The starting design is a nanobody (VHH) that sits against the helices of an HPt domain-containing protein from Sphingomonadales. Every structure and outcome described here is computed, and none rests on a binding measurement.

Target sequence: MDDRLAHLRARFIARCRAELAIIEADDISDQDLQHIVHRIAGMAGTVGLKELGIAAAHLEEALRRGDRIAATRLAFLEALRTITSDNS

Starting nanobody: EVQLVESGGGVVQPGGSLRLSCAASGFTIDDYFMSWVRQAPGKGPEWVSSIVWWLGLELYADSVKGRFTISRDNSKNTLYLQMNSLRPEDTALYYCARDIFALLLDGGELSGAHSSQGTLVTVSS

This is the structural model for those sequences.
Amino acid sequence: MDDRLAHLRARFIARCRAELAIIEADDISDQDLQHIVHRIAGMAGTVGLKELGIAAAHLEEALRRGDRIAATRLAFLEALRTITSDNS
Amino acid sequence: EVQLVESGGGVVQPGGSLRLSCAASGFTIDDYFMSWVRQAPGKGPEWVSSIVWWLGLELYADSVKGRFTISRDNSKNTLYLQMNSLRPEDTALYYCARDIFALLLDGGELSGAHSSQGTLVTVSS
Repeated sequence: MDDRLAHLRARFIARCRAELAIIEADDISDQDLQHIVHRIAGMAGTVGLKELGIAAAHLEEALRRGDRIAATRLAFLEALRTITSDNS
Repeated sequence: EVQLVESGGGVVQPGGSLRLSCAASGFTIDDYFMSWVRQAPGKGPEWVSSIVWWLGLELYADSVKGRFTISRDNSKNTLYLQMNSLRPEDTALYYCARDIFALLLDGGELSGAHSSQGTLVTVSS
């Protein structure tokens, strides 16, 4: 049971690392970013990454409104970098 | 509006097979944790299987591993459960559900959206 959650979290973090690389390559459309952010906002809490989930939800709302995108994007990327740099 | 509609239940003999379908509307199933849950008469809900497409994971309860297969068809926005080698203890009302945080951890109550009706599977001679 605990091993299953840890495995799920590790898979989620590995996927987030791949997504971060795509976003940082500056090759992603706003639409594709919205899909990534939506998935992370919905899933991060399940795997115990609450701060990432909050940052994703703020960016999701900003993308939907067309407002505060730059600020919320920076916050989201910092949260994403934090969880993906935590390998050791 | 989120809707989940199950179908494919019925009466089948032990050792038989059934395929359940769950058509989703109002959301894209690939964006969520999607699950099958069953509830036998007089018992609480029991998690059966989950697919986390975005993470490349398919998970099964020990009681169904090797006999049941979860899958989805993105073009139809539909979740499936192929049930083989059915046993009388598989008799239950089967639901598809979105988001099952507590069930992945310890068989708790369902959270998030799930089907309104379920589909009945009866395994008996």

Numbering runs sequentially along each chain, without an antibody scheme. The binder's W54 lies against target F12, R15, E19, R39 and M43, while nearby V52, L55, G56 and L57 extend the contact across target L8, R11 and their neighbours. Binder D31 and Y32 meet the target around H38 and R39. Binder F33 and F101 share target T46, and binder W47 and D106 reach target R4 and M1, respectively. Each candidate is made from the parent, the best design so far, and compared with it. All substitutions are in the binder.

## Candidate 1

Q: F33 rests on target L8 and T46, and F101 on T46. L55 touches target F12 and R15, with a backbone hydrogen bond to R11. What do F33Y, L55G and F101D do together?

A: The modelled interface deteriorates, and no reliable pose emerges. Losing nonpolar surface at 55 and 101 is a plausible cause, though the effects cannot be separated.

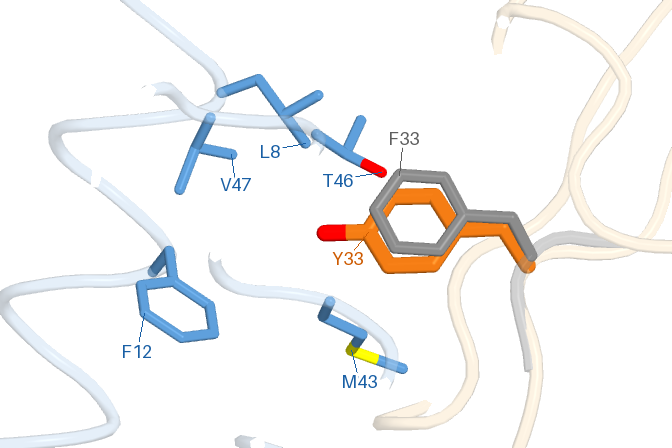
F33Y laid onto the parent's pose, with the old side chain gray, the new one orange and target L8, F12, M43, T46 and V47 blue. These views use one predicted model apiece and draw its polar contacts as dashes; the discussion ignores those that don't recur across predictions.

## Candidate 2

Q: D31 touches target H38 and forms a salt bridge with R39, L55 lies on F12 and R15, and L57 on L8 and R11. How do D31Y, L55I and L57D fare?

A: Predicted binding is reduced, and the binder's placement becomes uncertain. Removing a charge pair and putting a carboxylate near nonpolar target L8 may both be costly.

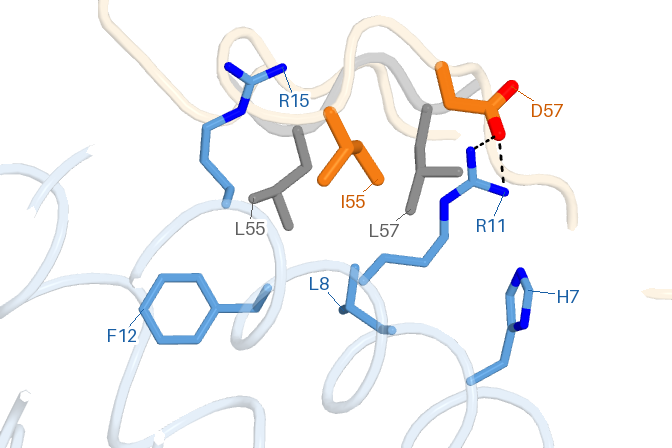
L55I and L57D with target H7, L8, R11, F12 and R15.

## Candidate 3

Q: The ring of F101 leans on target T46. What follows from F101L alone?

A: It is predicted to be deleterious. Leucine keeps the position nonpolar but changes its shape, and without a dependable pose the contacts do not explain the loss.

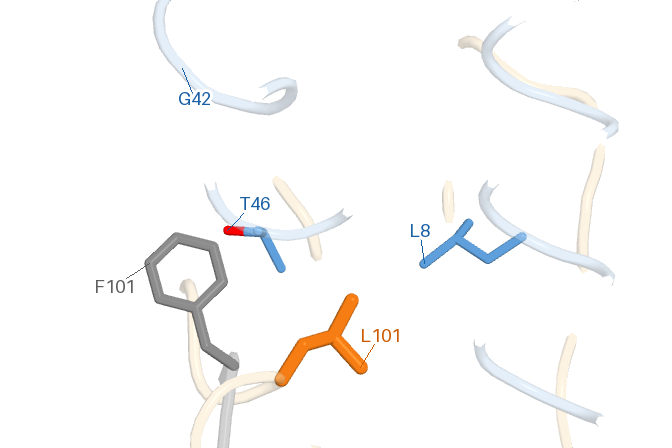
F101L with target L8, G42 and T46.

## Candidate 4

Q: F33 contacts target L8 and T46. W54 and L55 both lie on target F12 and R15, with W54 also reaching E19, R39 and M43. What is the effect of F33M, W54E and L55Y?

A: This candidate is predicted to bind worse, with no clear pose. Glutamate might seem to suit the nearby arginines, but it probably cannot replace the broad surface of tryptophan. The other substitutions may also contribute.

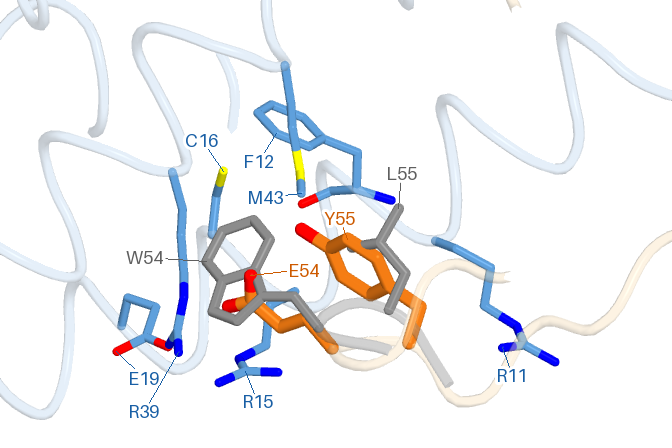
W54E and L55Y laid onto the parent's pose, near target R11, F12, R15, E19, R39 and M43.

## Candidate 5

Q: L55 sits against target F12 and R15 while its backbone bonds to R11. What does L55Y do by itself?

A: The substitution is predicted to be damaging, and its contacts cannot be assigned. The larger, rigid ring may fit poorly where leucine sat, which could also account for part of candidate 4's result.

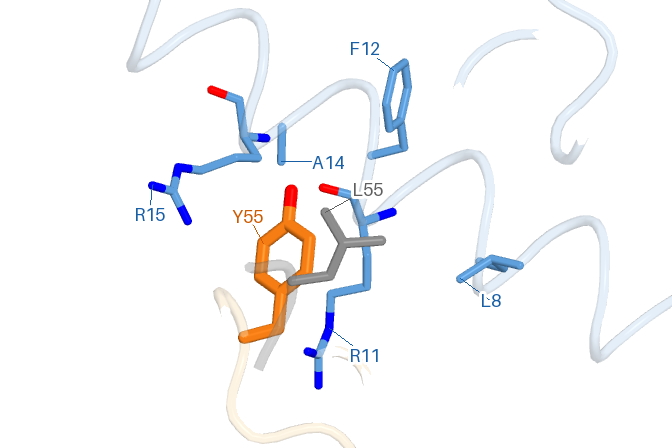
L55Y laid onto the parent's pose, near target L8, R11, F12, A14 and R15.

## Candidate 6

Q: V52 touches target M43, L55 covers F12 and R15, and F101 meets T46. What happens with V52I, L55D and F101S?

A: Predicted binding is reduced, leaving no trustworthy arrangement. Aspartate is a likely contributor, since it offers target F12 little nonpolar surface and is costly to remove from water.

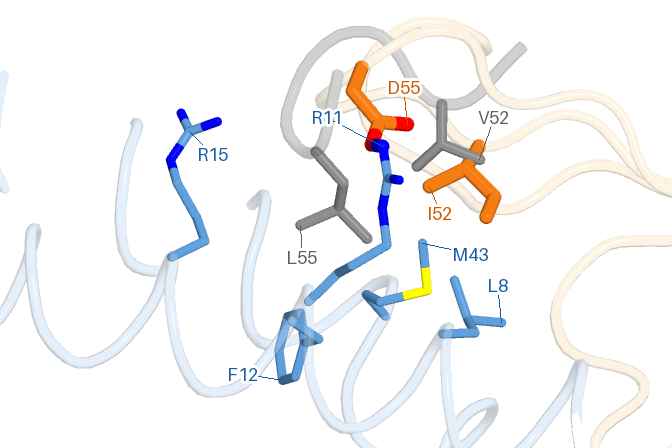
L55D and V52I with target L8, R11, F12, R15 and M43.

## Candidate 7

Q: D31 pairs with target R39, and the backbone of G56 bonds to target R11. How does the design respond to D31L and G56Q?

A: The pair is predicted to be deleterious, and the pose is unresolved. Leucine cannot form the salt bridge, and glutamine may resist a backbone shape that glycine adopts easily.

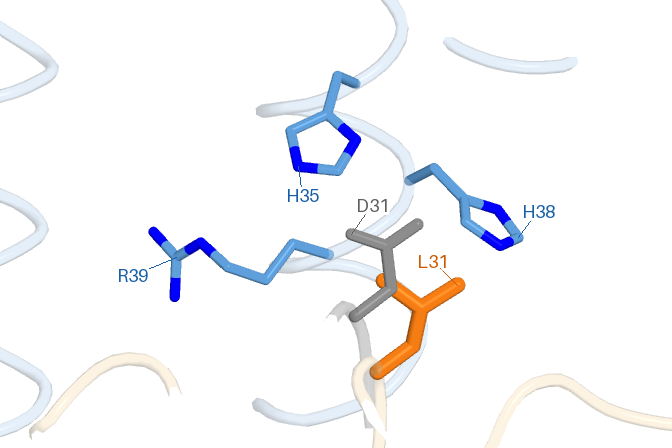
D31L with target H35, H38 and R39.

## Candidate 8

Q: D31 contacts target H38 and R39, F101 contacts T46, and L104 only grazes M1. What comes of D31K, F101L and L104I?

A: The modelled interface deteriorates, with no settled placement. F101L is already unfavourable alone, and lysine at 31 may add repulsion from target R39.

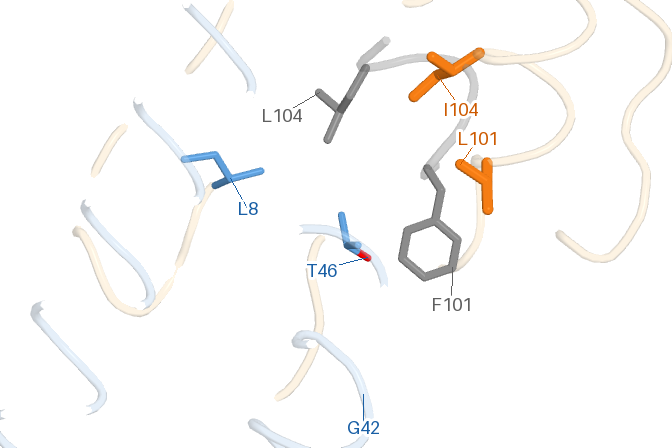
F101L and L104I laid onto the parent's pose, with target L8, G42 and T46.

## Candidate 9

Q: V52 rests on target M43, and L55 on F12 and R15. What do V52K and L55Y do?

A: Together they are predicted to be damaging, and no credible pose results. Burying lysine beside target M43 could be costly, but L55Y alone may be enough to explain the outcome.

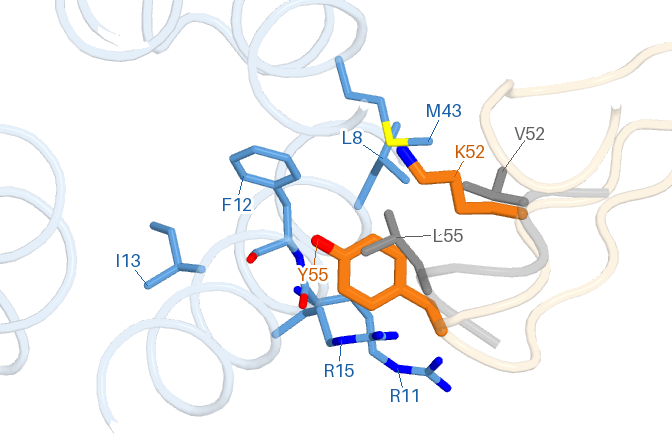
L55Y and V52K laid onto the parent's pose, near target L8, R11, F12, R15 and M43.

## Candidate 10

Q: Between them, L55 and L57 cover target L8, R11, F12 and R15, while D106 touches M1. How do L55E, L57E and D106F fare?

A: The candidate is predicted to bind worse and cannot be placed reliably. Attraction to the arginines may not repay the loss of nonpolar cover for target L8 and F12. The starting design remains the parent.

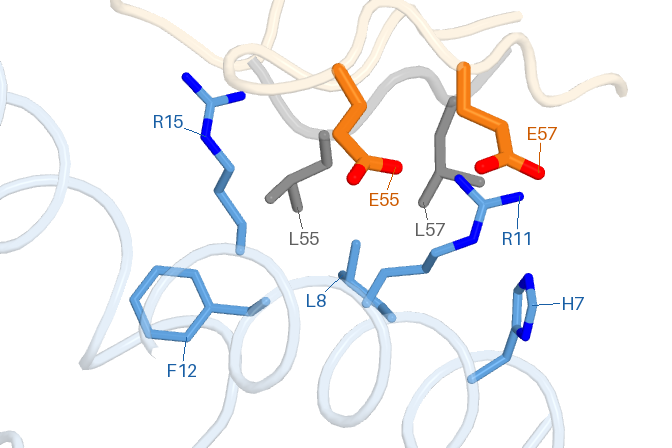
L55E and L57E laid onto the parent's pose, near target H7, L8, R11, F12 and R15.

## Candidate 11

Q: V52 meets target M43, and L57 lies across L8 and R11. What is the result of V52M and L57V?

A: Predicted binding is improved, and this candidate becomes the parent. V57 keeps both partners, whereas M52 has no consistent target contact. Binder D31 gains a hydrogen bond to target H35 but stops resting on H38, and binder W54 loses target M43. The compact valine or the new bond may help, though neither substitution is tested alone.

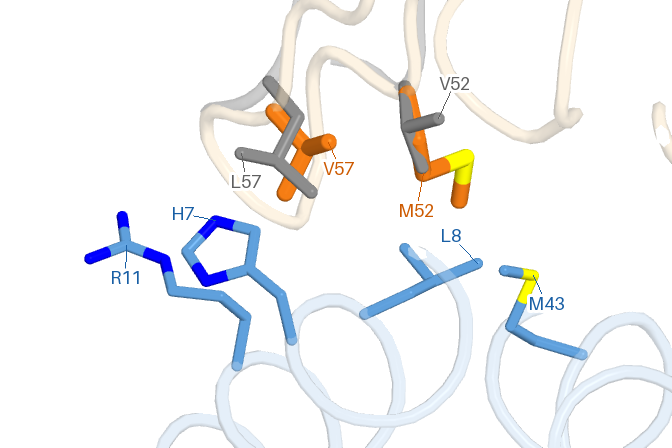
L57V and V52M with target H7, L8, R11 and M43.

## Candidate 12

Q: In this parent, F33 lies on target L8 and M43, and L103 brushes M1. What do F33N and L103T do?

A: They are predicted to be strongly deleterious, and the pose becomes uncertain. Since L103 makes so little contact, the likelier cause is a small polar asparagine facing a nonpolar patch.

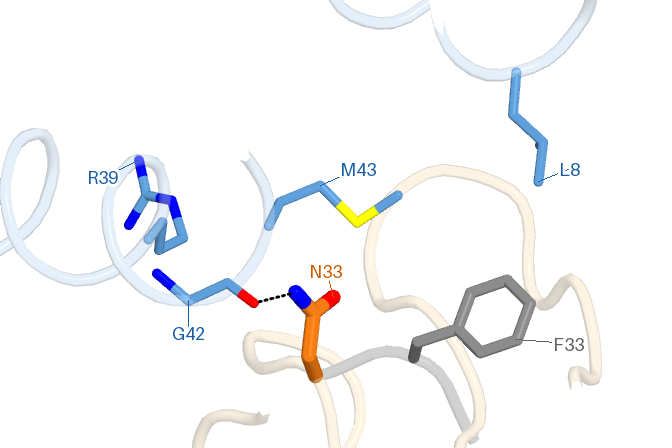
F33N with target L8, R39, G42 and M43.

## Candidate 13

Q: F101 now touches target L5, L8 and T46, while M52 and D106 have no lasting partners. What follows from M52V, F101A and D106T?

A: The modelled interface improves greatly, and all three substitutions carry forward. V52 regains target M43, A101 makes no regular contact, and T106 just reaches L5. Binder W54 recovers target M43 and leaves I40, binder L55 leaves M43, and binder L59 meets target R4.

Smaller side chains may let the binder settle more favourably. No substitution can take sole credit, but a ring at 101 appears dispensable in this setting, despite the earlier result for F101L.

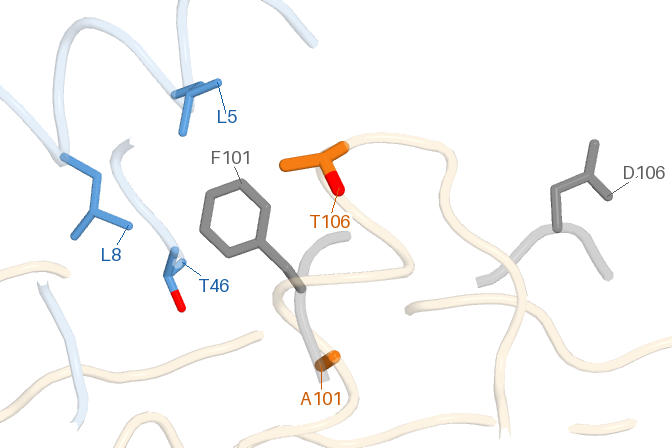
F101A and D106T with target L5, L8 and T46.

## Candidate 14

Q: D31 lies against target H35 and R39, with a hydrogen bond to the first and a salt bridge to the second. What does D31Y do alone?

A: Predicted binding is sharply reduced. Y31 rests on target H38 and R39 but makes neither polar interaction. Binder Y32 gains packing with target H38 and G42, and binder F33 with T46. These additions apparently cannot make up for a well-placed carboxylate.

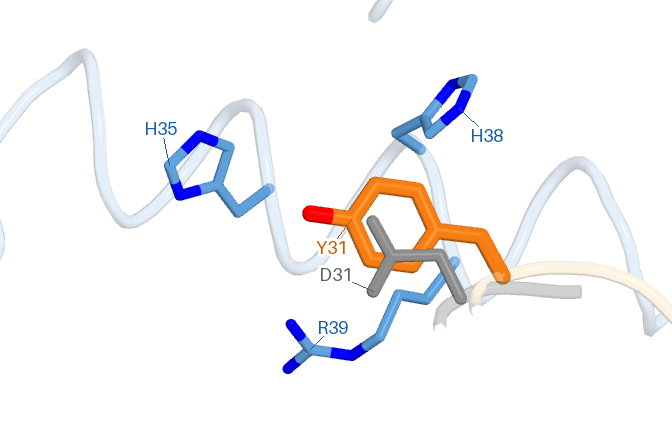
D31Y with target H35, H38 and R39.

## Candidate 15

Q: F33 contacts target L8 and M43, and L59 contacts R4. How do F33I and L59V fare?

A: The pair is predicted to be highly damaging. I33 keeps target M43 but trades L8 for T46, and V59 still touches R4. Both new residues branch close to the backbone, which may compromise the fit at either site.

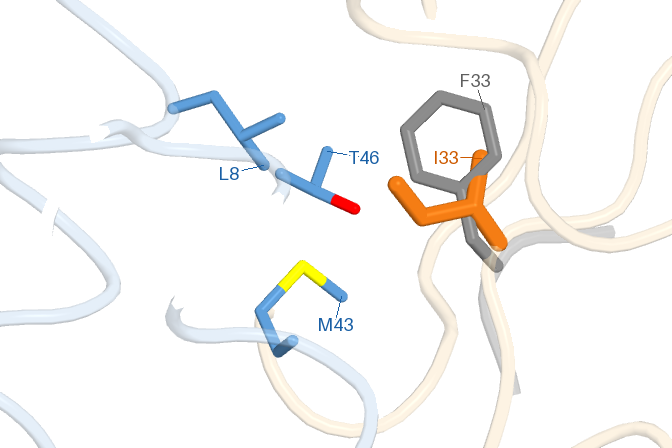
F33I with target L8, M43 and T46.

## Candidate 16

Q: The parent still has F33 against target L8 and M43. What is the effect of F33L?

A: It is predicted to be beneficial and passes into the parent. L33 only skims target L8, M43 and T46, while binder V52 gains contact with L8. Leucine may leave room for that neighbour while keeping the site nonpolar. Its shape may also matter, although candidate 15 does not isolate the similarly sized isoleucine.

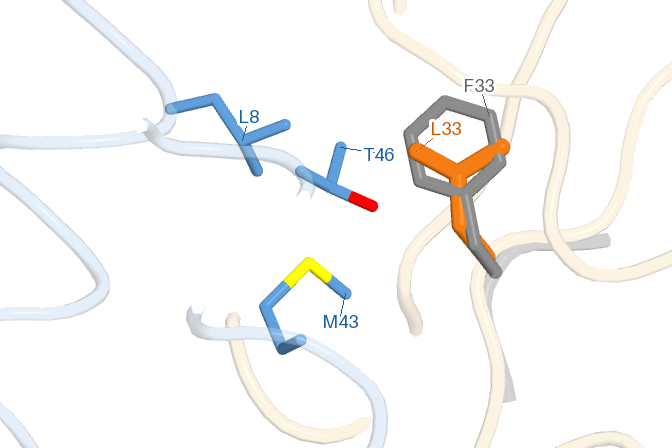
F33L with target L8, M43 and T46.

## Candidate 17

Q: W54 spans target F12, R15, R39 and M43, and its backbone bonds to R15. What happens with W54F?

A: The candidate is predicted to bind worse, so W54 stays. F54 retains the backbone bond and the contacts with target R39 and M43, but no longer lies against F12 or R15. The smaller ring seems unable to bridge the whole site.

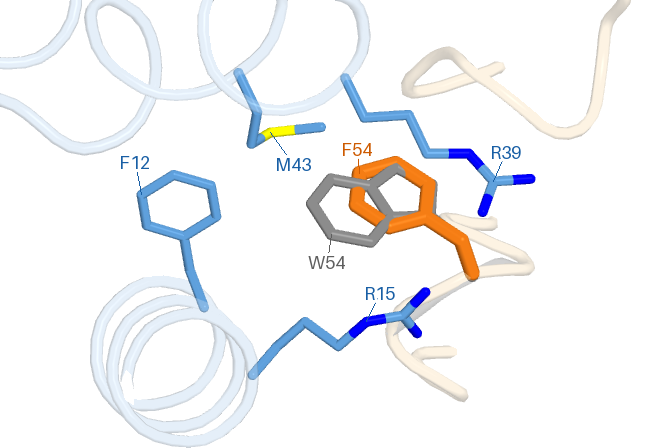
W54F with target F12, R15, R39 and M43.

## What this target wants

The best design overall is candidate 16, which is predicted to bind far better than the start and has a confidently modelled interface. It carries F33L, L57V, F101A and D106T, with position 52 back at valine.

Final nanobody: EVQLVESGGGVVQPGGSLRLSCAASGFTIDDYLMSWVRQAPGKGPEWVSSIVWWLGVELYADSVKGRFTISRDNSKNTLYLQMNSLRPEDTALYYCARDIAALLLTGGELSGAHSSQGTLVTVSS

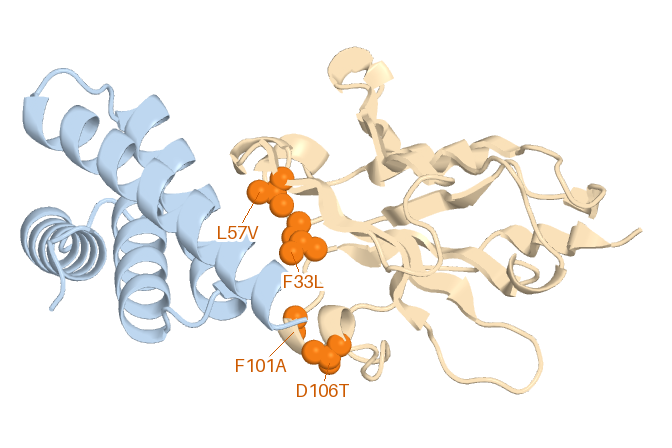
The whole final complex, with the target pale blue, the binder pale orange and the side chains that differ from the start as orange spheres.

The predictions favour a nonpolar centre over target L8, F12 and M43. In the binder, this means a broad tryptophan at 54, leucine at 55 and compact valines at 52 and 57, with backbone hydrogen bonds from 54 and 55 to target R15 and R11. Leucine is preferred to phenylalanine at 33. The valines, like A101 and T106, are supported only by combined substitutions.

At one edge, the predictions favour aspartate at 31, bonded to target H35 and R39, beside binder Y32 bonded to H38. At the other, target R4 is held by binder W47, L59, the Y60 backbone and a salt bridge from D62, although binder K65 brings a like charge close. Binder L105 covers target L5. These contacts around R4 and L5 are not tested individually.

The predictions argue against giving up the carboxylate at 31, shrinking the ring at 54 or placing tyrosine at 55. With less certainty, they also disfavour asparagine at 33 and charged side chains at 52, 54, 55 or 57, even where a target arginine lies close by.